A nanobody against the single-stranded DNA-binding protein of Nitrospira

The starting design was a 126-residue nanobody, modelled with its CDR3 loop lying across the strands of the target, a single-stranded DNA-binding protein from Nitrospira. All structures and binding effects described here were computed rather than measured, and may be mistaken. Numbering runs sequentially along each chain, not by an antibody scheme.

Target sequence: MTYAHVELVGRVATTPVCAAVGARRVTNLRVAIDRPIQATRPGHTPPLFLSVCIWDHALDHQLPSLTKGQTVKVTGRLDTRTSAHTGLTYTHVVTDHIELMPPEVHRRAA

Starting nanobody: QVQLQESGGGLVQAGGSLRLSCAASGNISSILIMGWYRQAPGKERELVASIASNGRTYYADSVKGRFTISRDNAKNTVYLQMNSLKPEDTAVYYCAATAPVGPYFDPRNSALYNYWGQGTQVTVSS

Predicted structure:
């Protein structure tokens, strides 16, 4: 058996948008993740951007509404999905768990 | 960095027709969904029709059979042909466009759309 599991911490880069799919709901967003600065690479290294989907059952009912700019921790699996409307294939994280990282004061380790 | 320009609005008698146009310019290569919303005074903005780059369309129930959305990819222009107009169709009509960030979307959710035109008034008199 093979699999791809993801754990990431990043900033919500787009306004999260919810969609109904049958009787279920899913929220799409992108997360920006800073990439390490490498001494041997000239110039600016842009963030890694990942598409993330969050089905309604993966949301902790204690979680406040997600907004652009918030820092989140996401765990889940990598998967692909082709949009029936556009024919584009997205590689995205299917969320198992998401939590909001605390504001500025709270992102530091003890 | 995407601009949407509506045209074709105006005053028309009930039972008449109008054709709205929306031309997209700028960095348009990523635009995958275009559509028309409308807002009557005192009401929320609502989806009228949408069209995806693959030609798939959606219509609000209130306009099915009377309105037709179409797209000219060579001109990057979307059209709304409005037939059998009724006084309740009176509203400001907005062109909207987006490049969704994932495979799931609901065209009725106005938060999906990143780009909006200035709006064009359609008034249907009885």
């Amino acid at each position: 058996m093979t699999y791809a599991h993801v754990e990431l911490v990043g900033r919500v880069a787009t306004t999260p948008v919810c969609a109904a799919v049958g009787a279920r709901r899913v929220t799409n967003l992108r997360v920006a993740i800073d990439r390490p600065i490498q001494a041997t690479r000239p110039g600016h290294t842009p963030p890694l951007f990942l598409s993330v989907c969050i089905w309604d059952h993966a949301l902790d009912h204690q979680l406040p509404s997600l907004t652009k700019g918030q820092t989140v921790k996401v765990t889940g699996r990598l998967d692909t999905r082709t949009s029936a409307h556009t024919g584009l294939t997205y590689t995205h994280v299917v969320t198992d768990h998401i939590e909001l990282m605390p504001p500025e004061v709270h992102r530091r380790a003890a | 960095q995407v601009q949407l320009q509506e045209s074709g609005g105006g005053l028309v008698q009930a039972g008449g027709s109008l054709r709205l146009s929306c031309a997209a310019s700028g960095n348009i290569s990523s635009i995958l969904i275009m559509g028309w919303y409308r807002q009557a005074p005192g009401k929320e903005r609502e989806l009228v029709a949408s069209i995806a780059s693959n030609g798939r369309t959606y219509y609000a129930d209130s306009v099915k059979g009377r309105f037709t959305i179409s797209r000219d990819n060579a001109k990057n222009t979307v059209y709304l042909q409005m037939n059998s107009l009724k006084p309740e169709d009176t509203a400001v009509y907005y062109c909207a466009a987006t490049a969704p960030v994932g495979p799931y979307f609901d065209p009725r959710n106005s938060a999906l759309y990143n780009y909006w035109g200035q709006g064009t008034q359609v008034t249907v008199s009885s």

In CDR3, Val101 lay against target residues Asn28, Leu29 and Arg30, and Pro103 against Arg81, Ser83, Tyr90 and His92. The binder's Tyr104 sat among the target's Val21, Val26, Asn28, Cys53, Trp55 and Arg81, while its Asn109 and Leu112 reached target Val17. To one side, Leu32 of CDR1 and Asn54 and Arg56 of CDR2 met the target segment from Ala84 to Leu88. Each trial modified the best design so far, the incumbent, and was compared with it.

The first trial put leucine in place of Tyr104, and predicted binding was greatly reduced. The tyrosine had occupied a largely hydrophobic site around the target's Val26 and Trp55, and the variant could not be placed reliably. Leucine is also hydrophobic, but probably lacked the reach and flat face of the ring.

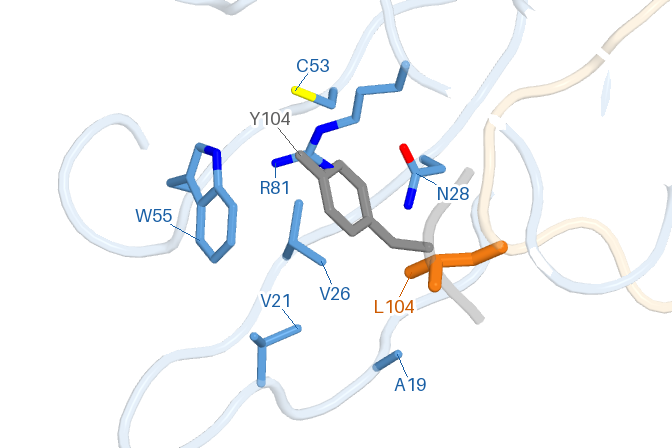
Leucine in place of Tyr104, with the old side chain gray, the new one orange and target residues, including Val21, Val26, Trp55 and Arg81, blue. Each close-up shows one of several predicted models, with close polar atoms joined by dashes; the text follows the consensus of the predictions, so the two can differ.

With phenylalanine in place of Tyr104, predicted binding was essentially unchanged, and the starting design remained the incumbent. The ring kept the same target neighbours and added His92, although a backbone hydrogen bond to Asn28 disappeared. The aromatic ring therefore seemed to matter more than the hydroxyl.

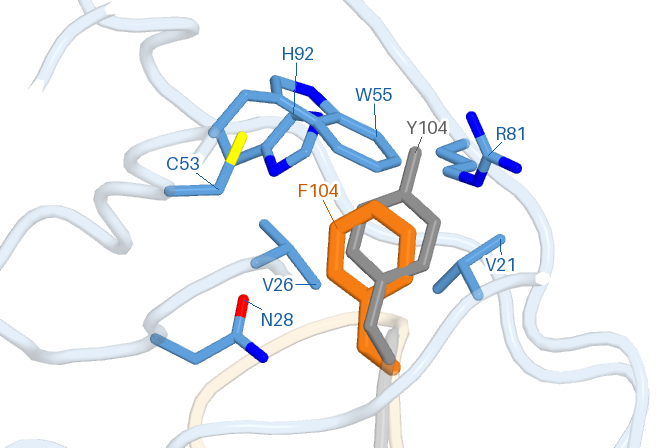
Phenylalanine in place of Tyr104, with target Val26, Cys53, Trp55, Arg81 and His92.

Leucine in place of Asn54 left predicted binding about the same and was not retained. The asparagine had hydrogen-bonded to the target backbone at Ala84 and His85, whereas leucine rested against Gly87. The binder's Arg56 now bonded to the Ala84 backbone, which may have made up for the loss.

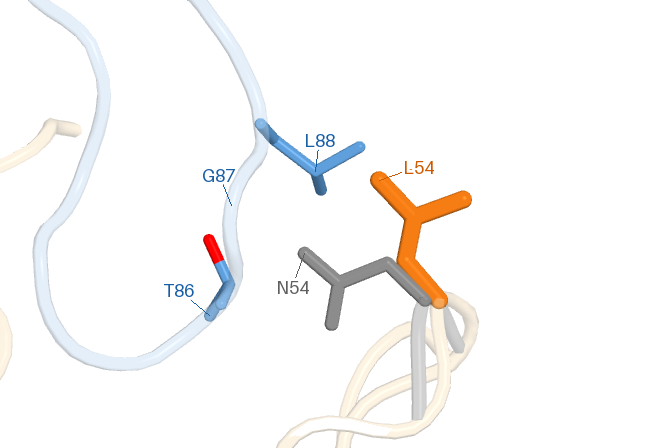
Leucine in place of Asn54 near target Thr86, Gly87 and Leu88, with the old binder laid onto the new pose.

The fourth trial combined isoleucine in place of Ala52 with histidine in place of Tyr104, and the predicted effect was negative. No dependable binding arrangement emerged. Ala52 had only grazed the target's His85, so isoleucine may have crowded that loop, while histidine offered a smaller, more polar ring to the hydrophobic site. Either could have been responsible.

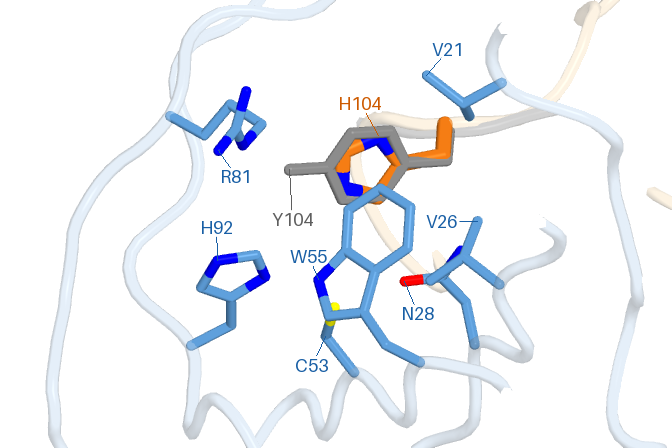
Histidine in place of Tyr104, with target Val21, Val26, Trp55 and Arg81.

Phenylalanine in place of Leu32, together with methionine in place of Asn54, was predicted to impair binding. Both original residues had touched the target's Thr86, and the variant's position was uncertain. Since leucine had been tolerated at position 54, losing the asparagine's hydrogen bonds was an unlikely sole cause; the added bulk at either position may have been too much.

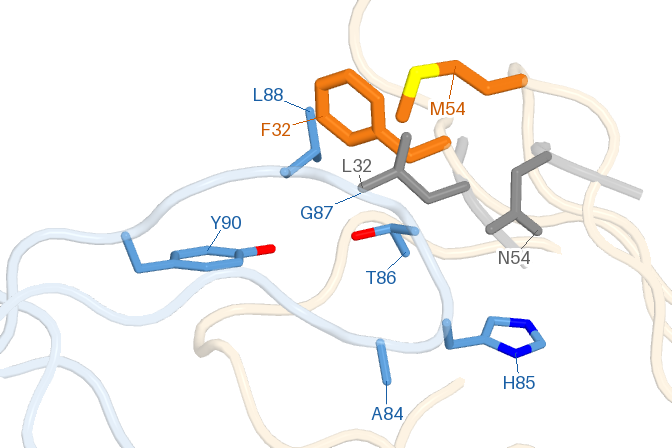
Phenylalanine in place of Leu32 and methionine in place of Asn54, with target residues Ala84 to Leu88 and Tyr90.

Threonine in place of Tyr104 had a strongly negative predicted effect, and the model settled on no trustworthy complex. So short and polar a side chain could hardly span the site from the target's Val21 to Trp55, which fitted the view that a large ring was needed there.

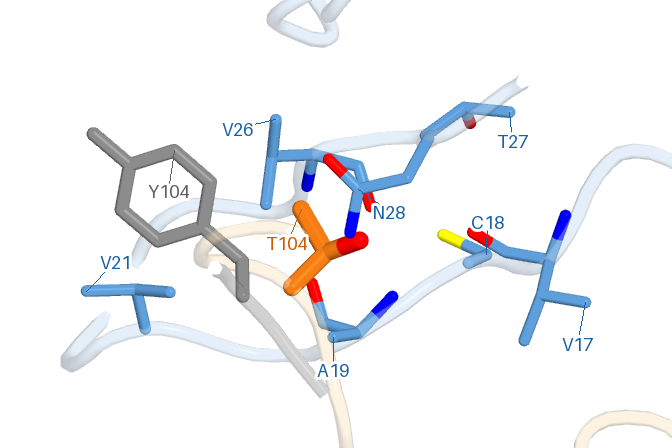
Threonine in place of Tyr104 near target Val21, Val26 and Asn28, with the variant laid onto the earlier design's pose.

When threonine was put in place of Gly102, predicted binding was reduced and the placement became unreliable. The glycine had made only faint contact with the target's Asn28 and Tyr90. Its value may have lain in leaving room between them, or in allowing a backbone conformation that a branched residue resists.

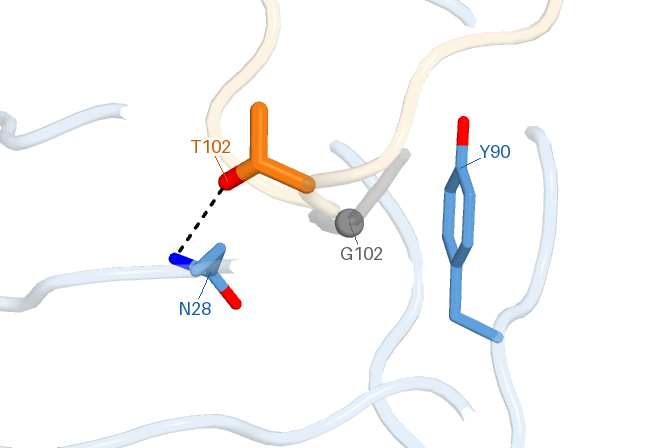
Threonine in place of Gly102, with target Asn28 and Tyr90.

The eighth trial paired lysine in place of Arg56 with phenylalanine in place of Leu112, and predicted binding was improved. Lysine kept the contact with the target's His85 and added a hydrogen bond to the Ala84 backbone. Phenylalanine covered target Ala19 as well as Val17, plausibly burying more nonpolar surface than leucine had. Their contributions could not be separated, and both passed into the new incumbent.

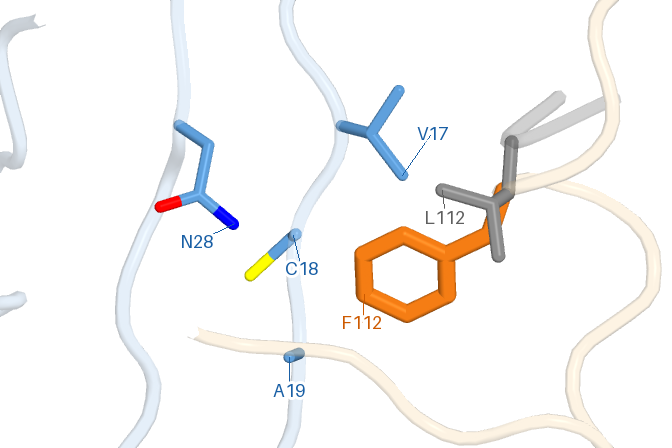
Phenylalanine in place of Leu112, with target Val17, Ala19 and Asn28.

Isoleucine in place of Gly102 was predicted to impair binding severely. The glycine's light contact with target Asn28 and Tyr90 gave way to an unresolved interface. That a hydrophobic residue also fared badly pointed to size or backbone shape, rather than polarity, as the constraint.

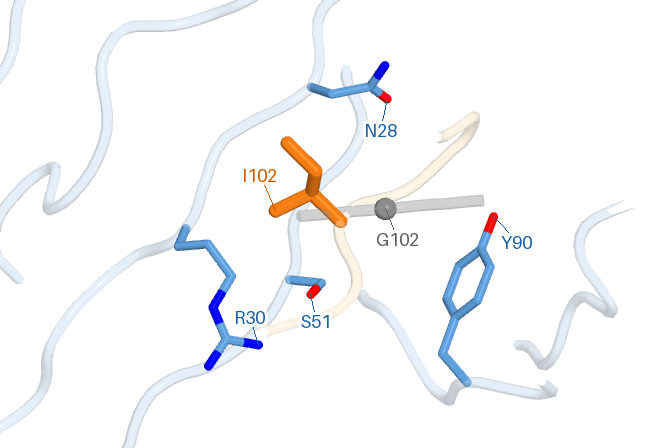
Isoleucine in place of Gly102, with target Asn28, Arg30, Ser51 and Tyr90.

For tyrosine in place of Val101 with methionine in place of Pro103, the predicted effect was strongly negative, and no credible complex was obtained. The valine had fitted against the target's Thr14 and Asn28 to Arg30, and the proline against Arg81, Tyr90 and His92. Tyrosine may have been too large, and methionine would have removed the proline's restraint on the loop, but the trial did not distinguish these causes.

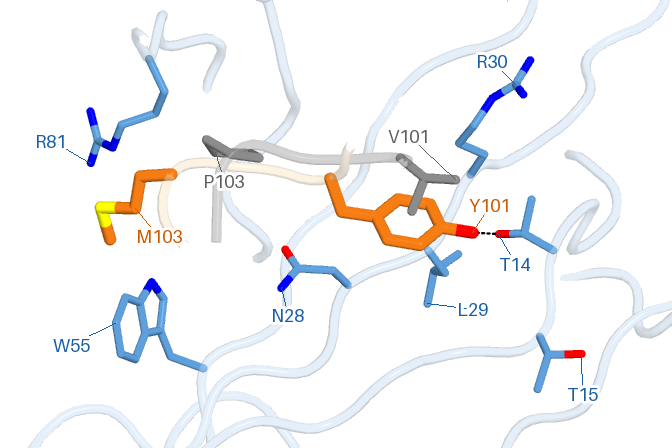
Tyrosine in place of Val101 and methionine in place of Pro103, with target Thr14, Asn28, Arg30, Trp55 and Arg81.

Aspartate in place of Leu32 was predicted to improve binding. In the incumbent, the leucine had only brushed the target's Thr86, Leu88 and Tyr90. Aspartate lay against Tyr90 and hydrogen-bonded to it, while the binder's Pro100 lost its backbone bond to that residue and met target Arg30. A specific polar contact apparently served better than loose hydrophobic ones, and Asp32 joined the incumbent.

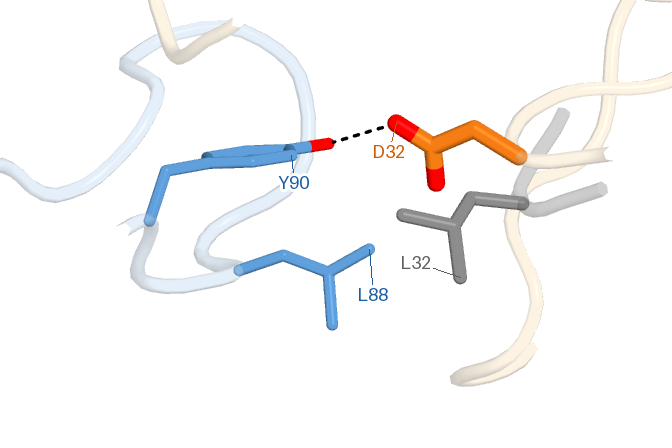
Aspartate in place of Leu32 near target Leu88 and Tyr90, with the old binder laid onto the new pose.

With arginine in place of Phe112, predicted binding was sharply reduced. The ring had covered the target's Val17, Ala19 and Asn28, and the variant had no well-defined position. A charged side chain was presumably a poor match for a mostly nonpolar patch that had accepted both leucine and phenylalanine.

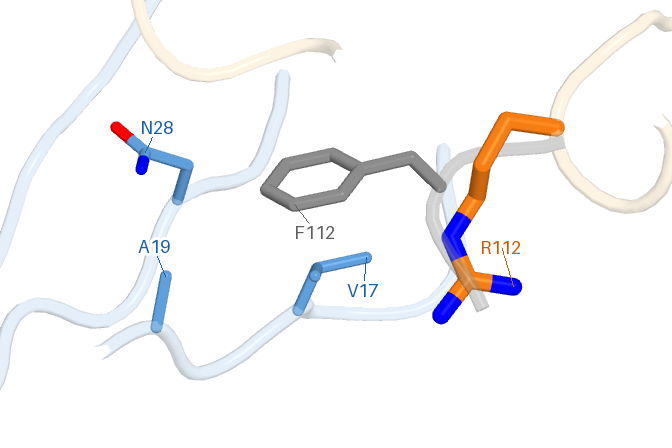
Arginine in place of Phe112, with target Val17, Ala19 and Asn28.

The thirteenth trial put leucine in place of Pro103, with a large negative predicted effect and no reliable model of the complex. The proline had nestled against the target's Arg81, Tyr90 and His92, with a backbone hydrogen bond to Ser83. Tested alone, this substitution suggested that the position depended on proline's compact, rigid ring and not merely on a nonpolar side chain.

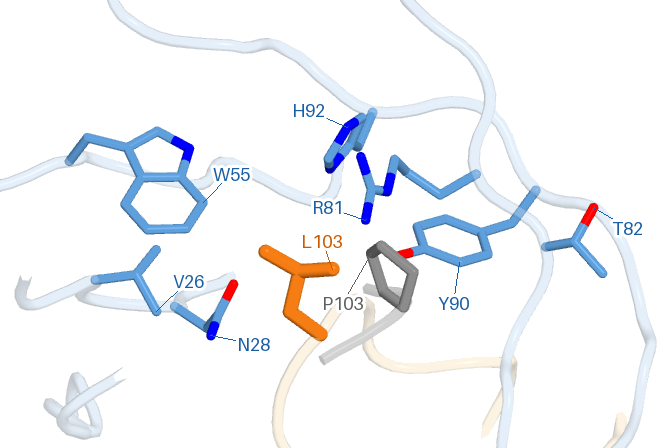
Leucine in place of Pro103, with target Arg81, Tyr90 and His92.

Glutamate in place of Asp106 was predicted to impair binding markedly. The aspartate had scarcely reached the target's His85, and the longer glutamate formed a hydrogen bond to it. However, the binder's Pro100 lost its contact with target Arg30 and its backbone bond to Ser51, and Asp32 no longer lay against target Tyr90. The new bond may have come at the cost of shifting the binder, although the contacts did not fully explain so large a loss.

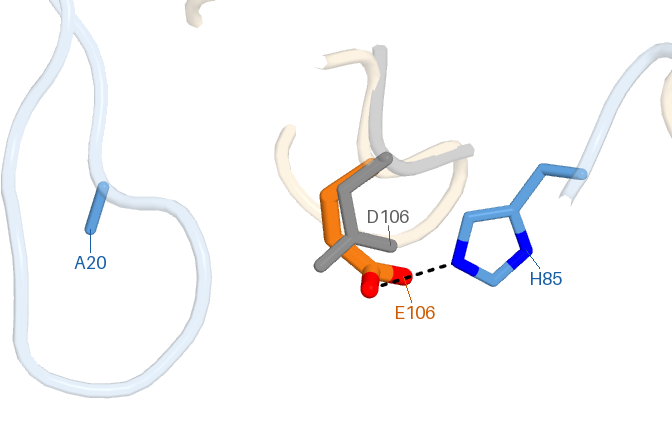
Glutamate in place of Asp106 near target Ala20 and His85, with the old binder laid onto the new pose.

Glycine in place of Pro100, combined with phenylalanine in place of Tyr104, gave a negative predicted effect. Glycine lacked the proline's backbone bond to target Ser51 and only skimmed Arg30, and the adjacent Val101 lost its contacts with target Thr14, Asn28 and Leu29. Phenylalanine stayed in its site but lost several contacts, including a hydrogen bond to target Arg81. Because it had been neutral alone, a loosening of the loop by glycine was the likelier cause, though that test had used an earlier incumbent.

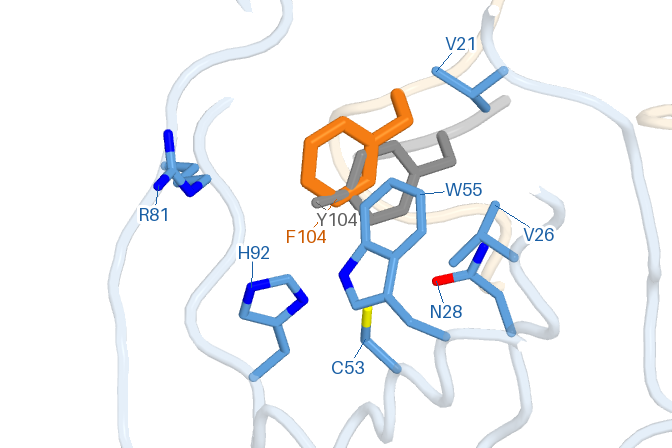
Phenylalanine in place of Tyr104, with target Val26, Cys53, Trp55 and Arg81.

With valine in place of Gly102 and serine in place of Asp106, predicted binding was greatly reduced, and the binder's placement was doubtful. The original residues had made little contact, the glycine with target Ser51 and Tyr90 and the aspartate with His85. The result matched those for other branched residues at position 102, but serine's share was unknown.

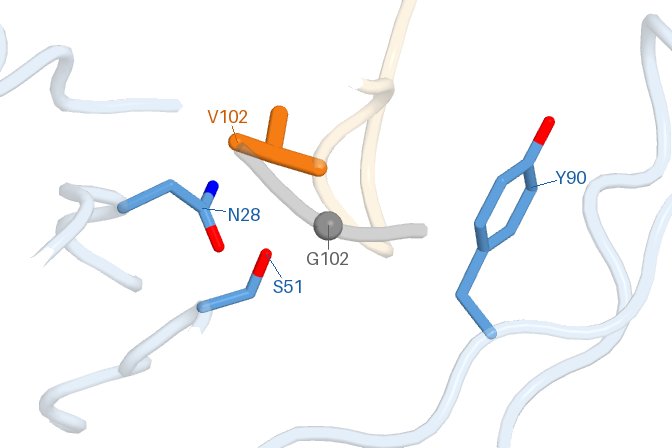
Valine in place of Gly102, with target Asn28, Ser51 and Tyr90.

Valine in place of Phe105 had a positive predicted effect and was kept. The phenylalanine had been only marginally in contact with the target's His85 and Thr86, and valine just reached His85. Elsewhere, the binder's Ser30 gained a hydrogen bond to the target's Arg30. Removing an underused ring may have let the binder settle, but the local contacts did not account for the gain.

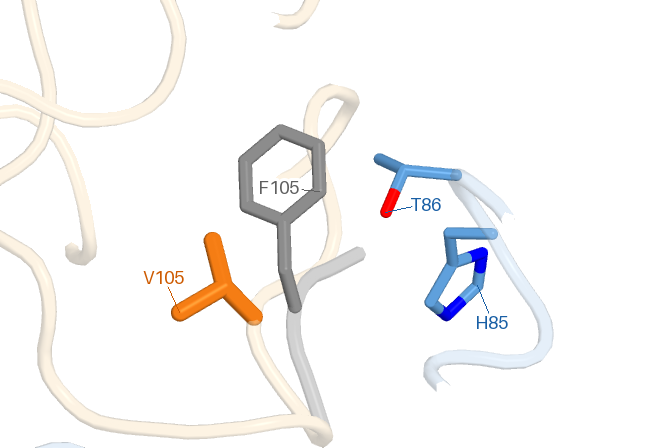
Valine in place of Phe105, with target His85 and Thr86.

This variant, carrying Asp32, Lys56, Val105 and Phe112, was the best design overall. Its predicted binding was greatly improved over the start, and its interface was modelled with confidence.

Final nanobody: QVQLQESGGGLVQAGGSLRLSCAASGNISSIDIMGWYRQAPGKERELVASIASNGKTYYADSVKGRFTISRDNAKNTVYLQMNSLKPEDTAVYYCAATAPVGPYVDPRNSAFYNYWGQGTQVTVSS

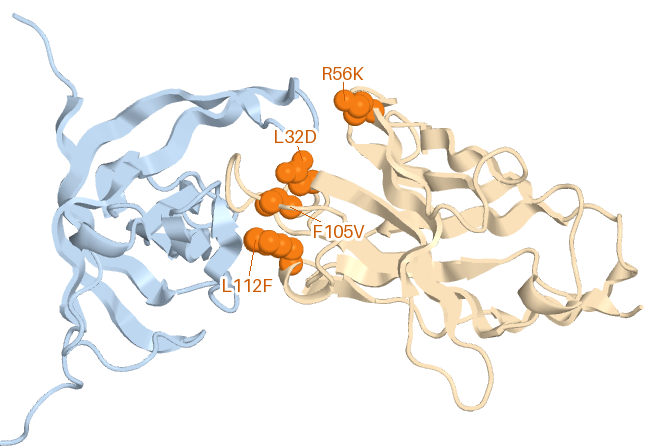
The final complex, with the target pale blue, the binder pale orange and the side chains that differ from the start as orange spheres.

Taken together, the predictions favored an interface carried by binder positions 100 to 104. They favored tyrosine or phenylalanine at 104, in the site formed by the target's Val21, Val26, Cys53, Trp55 and Arg81, along with proline at 103 against target Tyr90 and His92 and glycine at 102. Pro100 and Val101 also appeared worth keeping, though each was altered only alongside another substitution. Around this core, they favored a hydrophobic residue at 112 over target Val17 and Ala19, aspartate at 32 to bond with target Tyr90, and the smaller valine at 105. Beside the target loop from Ala84 to Thr86, position 54 accepted asparagine or leucine, and lysine at 56 was supported only together with Phe112. The changes to avoid, on these predictions, were a non-aromatic residue at 104, a branched side chain at 102, loss of the proline at 103, arginine at 112 and glutamate at 106.